An aspartate on a helix of the target, the putative HNH nuclease YajD from Bacillota, marked this site out: in the starting model it paired with a lysine of the binder, a nanobody, while aliphatic side chains lay against it. All structures and binding effects here are computed estimates that would still need testing at the bench.

Target sequence: MNFYKSTAWKNKQKKILRRDEYLCQECKRYGKSTKADTVHHIIPISEDKTKRLDSHNLISLCGDCHNKMHNRVTNELSDKGLDLRSRKYPPSS

Starting nanobody: QLQLVESGGGLVQAGGSMRLSCAASRNDDYLYMGWHRQAPGKQRELVAKIIGSYIIYADSVKGRFTISRDNTKNTVYLQMNSLKVEDTAVYYCAASAYWENKLYWGQGTQVTVSS

Co-folded model of the target and the binder:
Amino acid sequence: MNFYKSTAWKNKQKKILRRDEYLCQECKRYGKSTKADTVHHIIPISEDKTKRLDSHNLISLCGDCHNKMHNRVTNELSDKGLDLRSRKYPPSS
Amino acid sequence: QLQLVESGGGLVQAGGSMRLSCAASRNDDYLYMGWHRQAPGKQRELVAKIIGSYIIYADSVKGRFTISRDNTKNTVYLQMNSLKVEDTAVYYCAASAYWENKLYWGQGTQVTVSS
């Protein structure tokens, strides 16, 4: 079964949207109130599957912000995706 | 408009060191600040960049070059050690603000490494 169709994911997604007040957290950081459309994995599942349901690794985004998180050709995190990741998982001092 | 002002280039002997600076004219939340270079007859290539708290180096400069930034001055630095003749190029500062989908470039500064 596809992970994104699982009950565990759907329940977690609902919790994250509620935590984030159904607002895009990137837009909120810049003073904009934009409805969230999806929940984004900050560290991709392909990189670390153990964080796929970790609330710290999940963040609500609008479609526009979500579309900018990955390079369309390579599907790797874009510069914006890496910037978000660096805020949630800063390097050790 | 965003202007990038580079300084610090010049002539240096192989094995030597040089520090480049680049100041952005506008106070902003920069997604990206970094350095690229272009040697004669070659394509412009990434040298080093800072994305948030992450630092990325080209393989050819790892261990020899160090990028850093001072957010209070909107300035990015490139410390270049153990310089090689192959490092000879025009070095360009590049920066992008978070909400803009546009990369701004400096005019470039020449670095010449002599044997």
């Amino acid at each position: 079964m596809n992970f994104y169709k699982s009950t565990a994911w759907k329940n977690k997604q609902k919790k994250i949207l509620r935590r984030d007040e159904y607002l895009c957290q990137e837009c909120k950081r810049y003073g904009k109130s934009t409805k969230a459309d999806t929940v984004h994995h900050i560290i991709p599942i392909s990189e670390d599957k153990t964080k796929r349901l970790d609330s710290h690794n999940l963040i609500s985004l609008c479609g526009d912000c979500h579309n900018k998180m990955h390079n369309r050709v390579t599907n790797e995190l874009s510069d914006k995706g890496l910037d978000l990741r660096s805020r949630k998982y800063p390097p050790s001092s | 408009q965003l202007q990038l002002v580079e300084s610090g280039g010049g002539l240096v002997q192989a094995g030597g060191s040089m520090r480049l600076s680049c100041a952005a004219s506008r106070n902003d939340d920069y997604l990206y600040m970094g350095w690229h270079r272009q040697a004669p007859g070659k394509q412009r290539e990434l040298v080093a960049k800072i994305i948030g708290s992450y630092i990325i180096y080209a393989d050819s400069v790892k261990g020899r070059f160090t990028i850093s930034r001072d957010n209070t001055k909107n300035t990015v630095y490139l410390q270049m050690n153990s310089l090689k003749v192959e490092d000879t190029a025009v070095y360009y500062c590049a920066a992008s603000a978070y909400w803009e989908n546009k990369l701004y470039w400096g005019q470039g500064t020449q670095v010449t490494v002599s044997s």

Numbering is sequential along each chain and follows no antibody scheme. The aspartate was target Asp79, and its partner was binder Lys49 in CDR2. That loop followed the target helix through Leu82 to Ser86, CDR3 reached across to target Glu26, Tyr30 and Cys65, and CDR1 touched both patches.

The first mutant carried A97L, and in a word, the prediction was better. Neither alanine nor leucine at this CDR3 position kept a steady hold on the target. Elsewhere, binder Ser53 gained a hydrogen bond to target Ser86, and binder Asp29 stopped packing against target Tyr30. The benefit may have come indirectly, through loop shape. This mutant became the baseline.

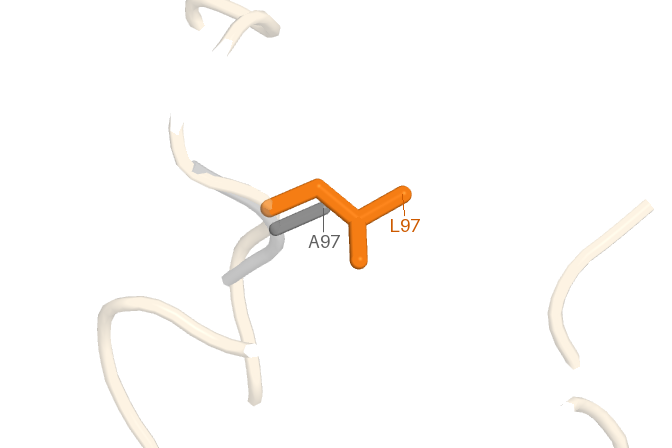
A97L, with the old side chain in gray and the new in orange; target residues are blue in close-ups, though none is near enough to appear here. Only one of the repeated predictions is pictured each time, with dashes for its possible hydrogen bonds; the text counts only contacts that most of the models share.

The binder bearing L31Q/Y98M was predicted to engage the target far less tightly than the baseline. Leu31 in CDR1 had rested against target Asp79, Lys80 and Asp83. Tyr98 in CDR3 had packed against target Tyr30 and Lys80, hydrogen-bonding to Glu26 and, through its backbone, to Lys80. The mutant could not be placed reliably, and either the added polarity or the missing ring might have been responsible.

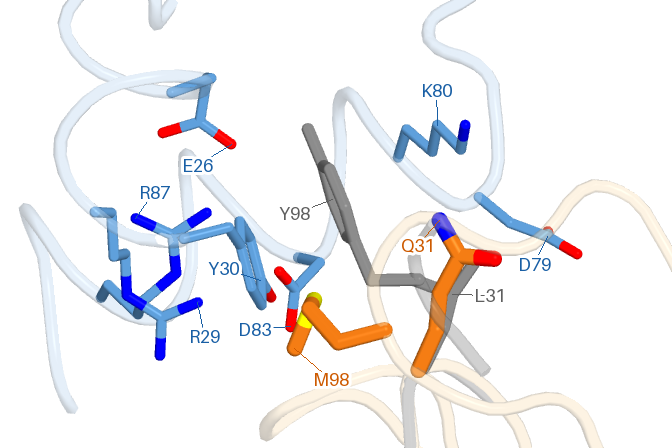
L31Q/Y98M laid onto the baseline pose, near target Glu26, Tyr30, Asp79, Lys80 and Asp83.

Against the baseline, K49Y/Y98Q was predicted to make a much poorer binder. No convincing complex emerged. Tyrosine at 49 could not reproduce the salt bridge to target Asp79, and glutamine at 98 offered no ring to target Tyr30, so both changes were plausible culprits.

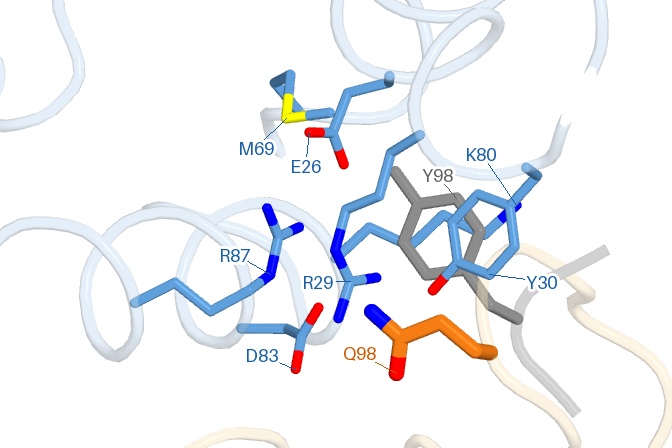
Y98Q superimposed on the baseline pose, with target Glu26, Tyr30, Met69 and Lys80.

L31F came out as strongly affinity-lowering in the calculation. Leucine had fitted against target Asp79, Lys80 and Asp83, whereas the phenylalanine mutant found no well-defined position. I suspect the rigid ring was too bulky so close to the helix.

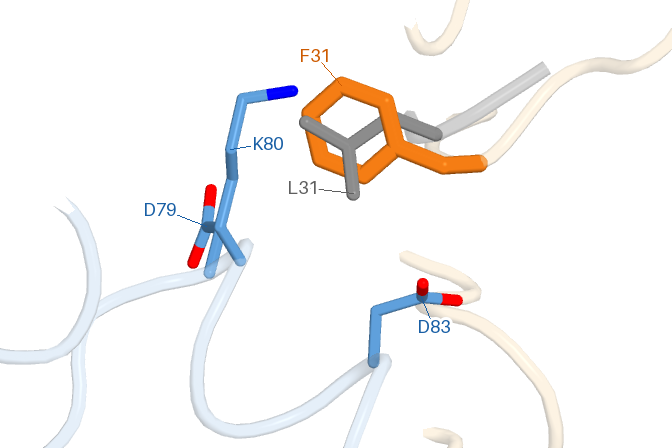
L31F beside target Asp79, Lys80 and Asp83.

The binder bearing I51W badly underperformed the baseline in the model. Ile51 in CDR2 had nestled among target Asp79, Leu82 and Asp83, spanning about a helical turn. With tryptophan the binding mode became uncertain, probably because an indole needs far more room.

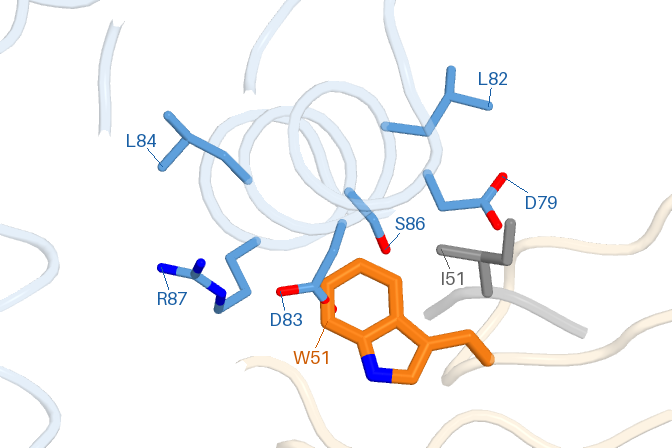
I51W overlaid on the baseline pose, near target Asp79, Leu82, Asp83 and Ser86.

In silico, the affinity of the Y54L mutant declined sharply. Tyr54 in CDR2 had covered target Leu82, Arg85 and Ser86 and hydrogen-bonded to Arg85. Leucine gave no dependable complex, suggesting that hydrophobicity alone could not replace a flat ring, which lies well along an arginine.

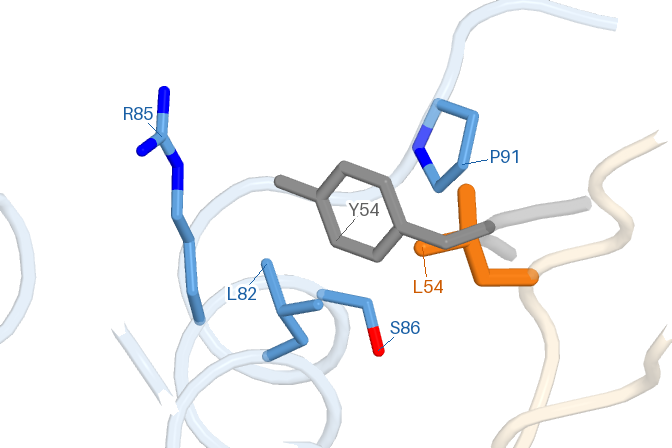
Y54L with target Leu82, Arg85, Ser86 and Pro91.

For Y54F/L103V, my one-word summary of the prediction would be better. Phe54 kept the packing against target Leu82, Arg85 and Ser86 without the hydrogen bond, so the ring seemed to matter more than the hydroxyl. Position 103 in CDR3 had no lasting target contact before or after. Neither change could take sole credit, and both entered the baseline.

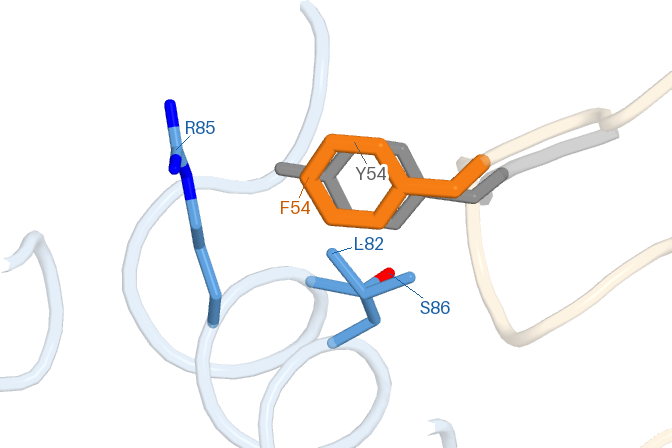
Y54F against target Leu82, Arg85 and Ser86.

With L31V, the binder was expected to hold the target much less tightly than this new baseline. Leucine's contacts with target Asp79, Lys80 and Asp83 gave way to an unresolved arrangement. Perhaps the shorter, beta-branched valine could not pack effectively with the loops as they then stood.

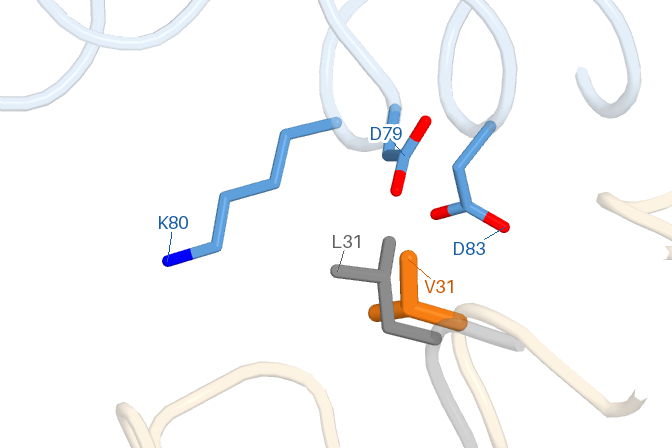
L31V next to target Asp79, Lys80 and Asp83.

G52H/F54D/Y98F was predicted to leave the nanobody a far poorer binder. Gly52 in CDR2 had only grazed target Ser86, and histidine added bulk there. Aspartate at 54 replaced the ring facing target Leu82 with a charge, and phenylalanine at 98 lacked the hydroxyl for bonding to target Glu26. With no trustworthy complex, I could not apportion the damage.

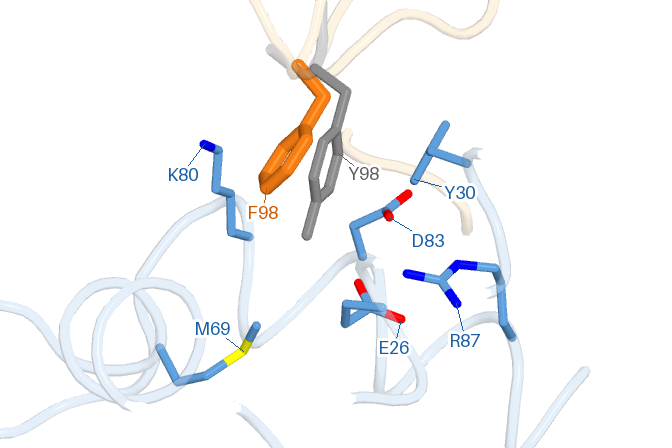
Y98F laid onto the baseline pose, among target Glu26, Tyr30, Met69 and Lys80.

K49Y/F54E was computed to be severely affinity-lowering. It removed both the charge that paired with target Asp79 and the ring that covered target Leu82, Arg85 and Ser86. Glutamate might in principle have paired with Arg85, but no credible binding mode appeared to support that.

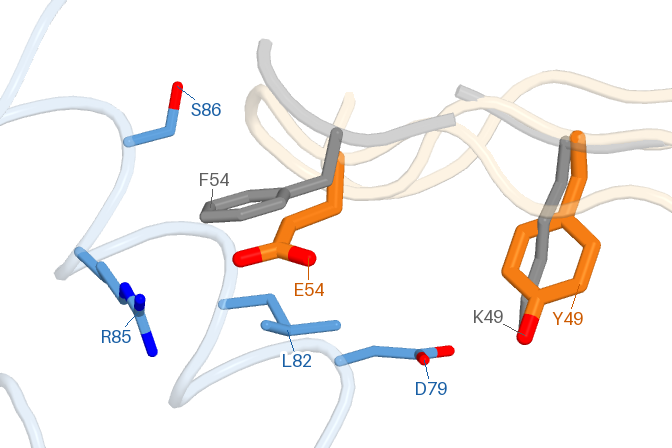
K49Y/F54E superimposed on the baseline pose, with target Asp79, Leu82, Arg85 and Ser86.

The binder bearing Y30I/F54Y/S96G outperformed the baseline in the prediction. The restored Tyr54 kept its packing and recovered the hydrogen bond to target Arg85. Binder positions 30 in CDR1 and 96 in CDR3 made no persistent target contact in either form, yet their neighbours shifted: Trp99 picked up packing against target Cys65, while Asp29 lost its salt bridge to target Arg29 and its hydrogen bond to target Tyr30. The loops may have resettled, but the contributions were inseparable. All three changes were carried forward.

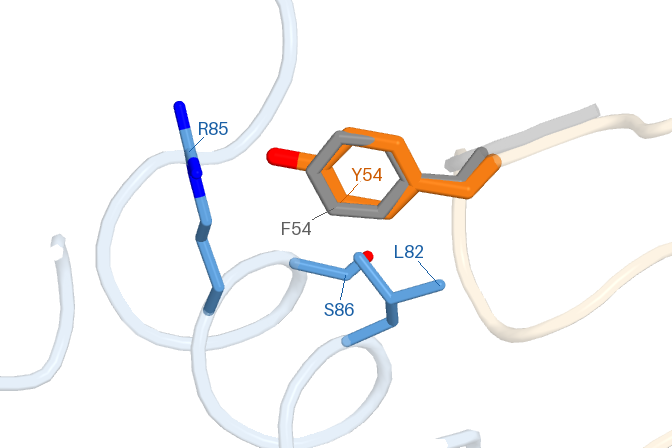
F54Y alongside target Leu82, Arg85 and Ser86.

In silico, the affinity of Y32N was about on par with the baseline. Binder Tyr32 in CDR1 had merely brushed target Asp79, and asparagine formed a hydrogen bond to it. That bond may only have repaid the cost of displacing water. The baseline kept its tyrosine.

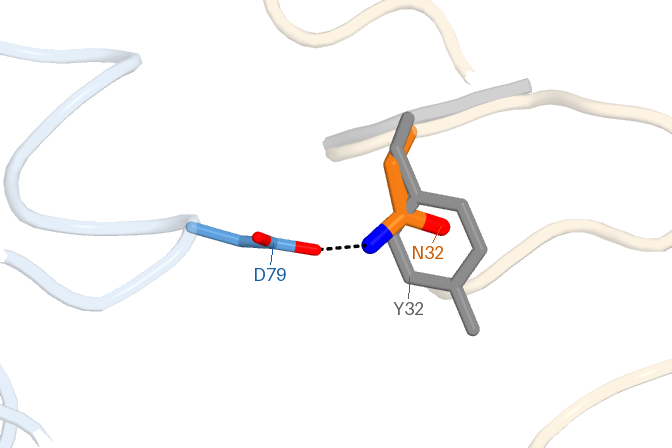
Y32N beside target Asp79.

L31V was then tried on the current baseline, and the computed verdict was, in a word, better. Valine touched target Asp79, Lys80 and Asp83, just as leucine had. Binder Tyr32 now leaned on target Asp79, and Tyr98 exchanged its hydrogen bond to target Glu26 for packing against Glu26 and Cys65, as though the smaller residue let its neighbours draw closer. The same change had fared very badly before Y30I/F54Y/S96G, so its value evidently depended on that background. Val31 joined the baseline.

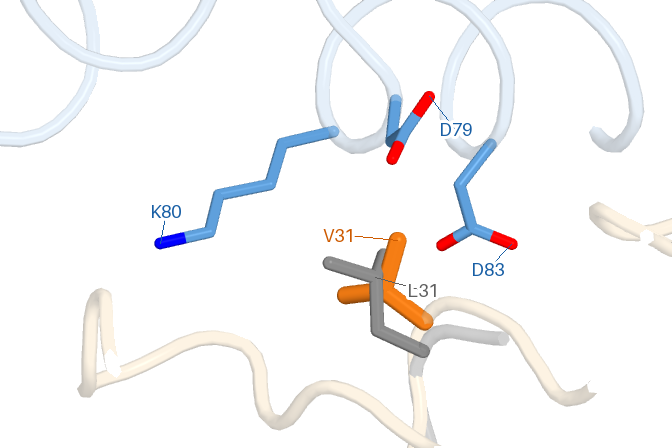
L31V against target Asp79, Lys80 and Asp83.

The W99S mutant was modelled as engaging the target less tightly than the baseline. Trp99 in CDR3 had spread over target Cys27, Tyr30, Lys32, Cys65 and Lys68, where sulfur atoms, a ring and lysine methylenes should suit an indole. Serine kept no regular contact, presumably being too small to reach.

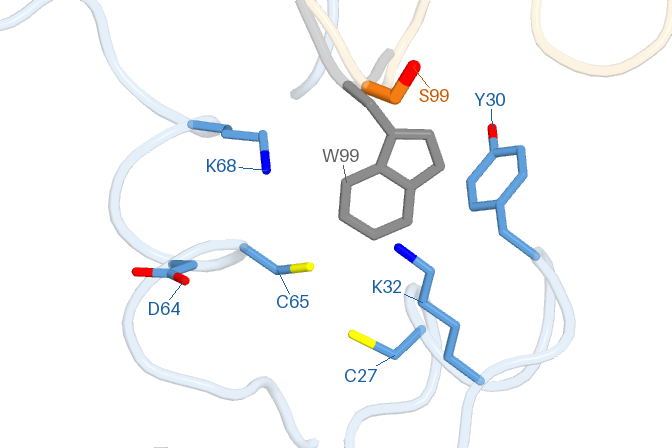
W99S with target Cys27, Tyr30, Lys32, Cys65 and Lys68.

Against the baseline, W99Y/V103D was predicted to give a far poorer binder. Tyr99 retained target Tyr30 and Lys32 but let go of Cys27, Cys65 and Lys68. Asp103, like the valine before it, had no stable partner on the target, so contacts did not explain any part it played.

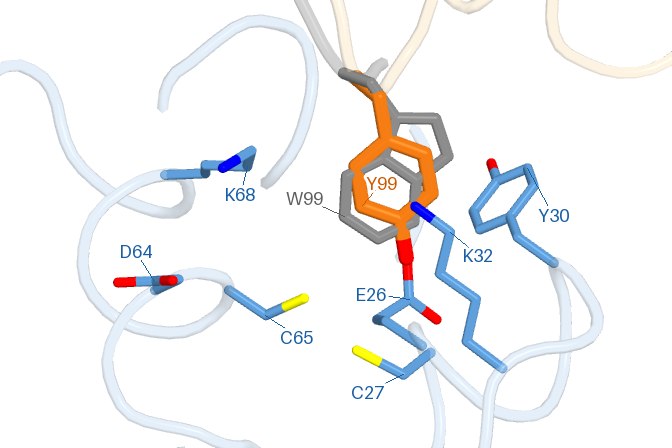
W99Y near target Cys27, Tyr30, Lys32, Cys65 and Lys68.

Y32P/I51L/Y98F registered as heavily affinity-lowering in the model. Binder Tyr32 and Ile51 had both lain against target Asp79, and Tyr98 had reached target Glu26, Tyr30, Cys65, Lys68, Met69 and Lys80. The mutant's placement was too uncertain to read. Proline may have distorted CDR1, though the altered branching at 51 or the lost hydroxyl at 98 could also have mattered.

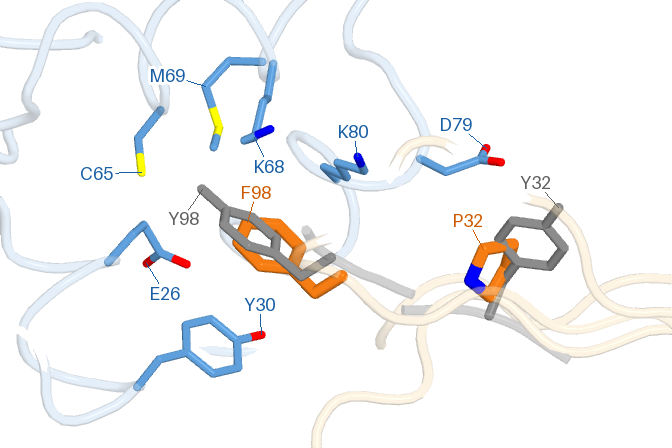
Y32P and Y98F overlaid on the baseline pose, with target Glu26, Tyr30, Cys65, Asp79 and Lys80.

With W99Y alone, computed affinity declined relative to the baseline. Tyrosine again covered only target Tyr30 and Lys32, suggesting that a single ring could not span the tryptophan's patch. The loss was milder than with W99Y/V103D, implying that Asp103 had carried a cost of its own.

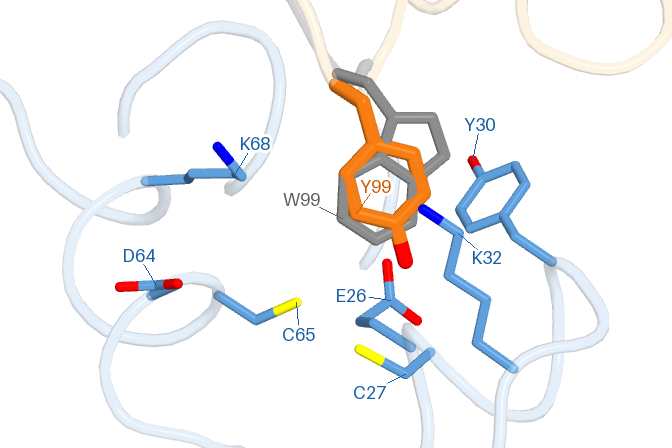
W99Y facing target Cys27, Tyr30, Lys32, Cys65 and Lys68.

The best design overall therefore carried Y30I/L31V/S96G/A97L/L103V, with position 54 back at tyrosine. It was predicted to bind far better than the start, with a confidently modelled interface.

Final nanobody: QLQLVESGGGLVQAGGSMRLSCAASRNDDIVYMGWHRQAPGKQRELVAKIIGSYIIYADSVKGRFTISRDNTKNTVYLQMNSLKVEDTAVYYCAAGLYWENKVYWGQGTQVTVSS

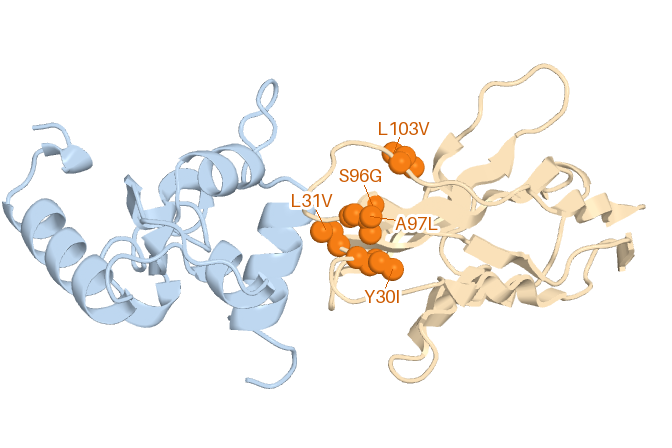
The whole final complex, with the target in pale blue, the binder in pale orange and side chains that differ from the start as orange spheres.

Along the target helix from Asp79 to Ser86, the predictions favored compact aliphatic side chains at binder positions 31 and 51: isoleucine at 51, and leucine or valine at 31 depending on the surrounding loops. They also favored an aromatic ring at 54 against target Leu82 and Arg85, with binder Ser53 hydrogen-bonding to target Ser86. On the neighbouring patch around target Tyr30 and Cys65, they preferred the full breadth of tryptophan at 99. Every improved design kept binder Lys49 opposite target Asp79 and Tyr98 bridging the patches, although neither was changed alone. The things to avoid were large aromatics at 31 or 51, a non-aromatic residue at 54, a smaller side chain at 99 and aspartate at 103.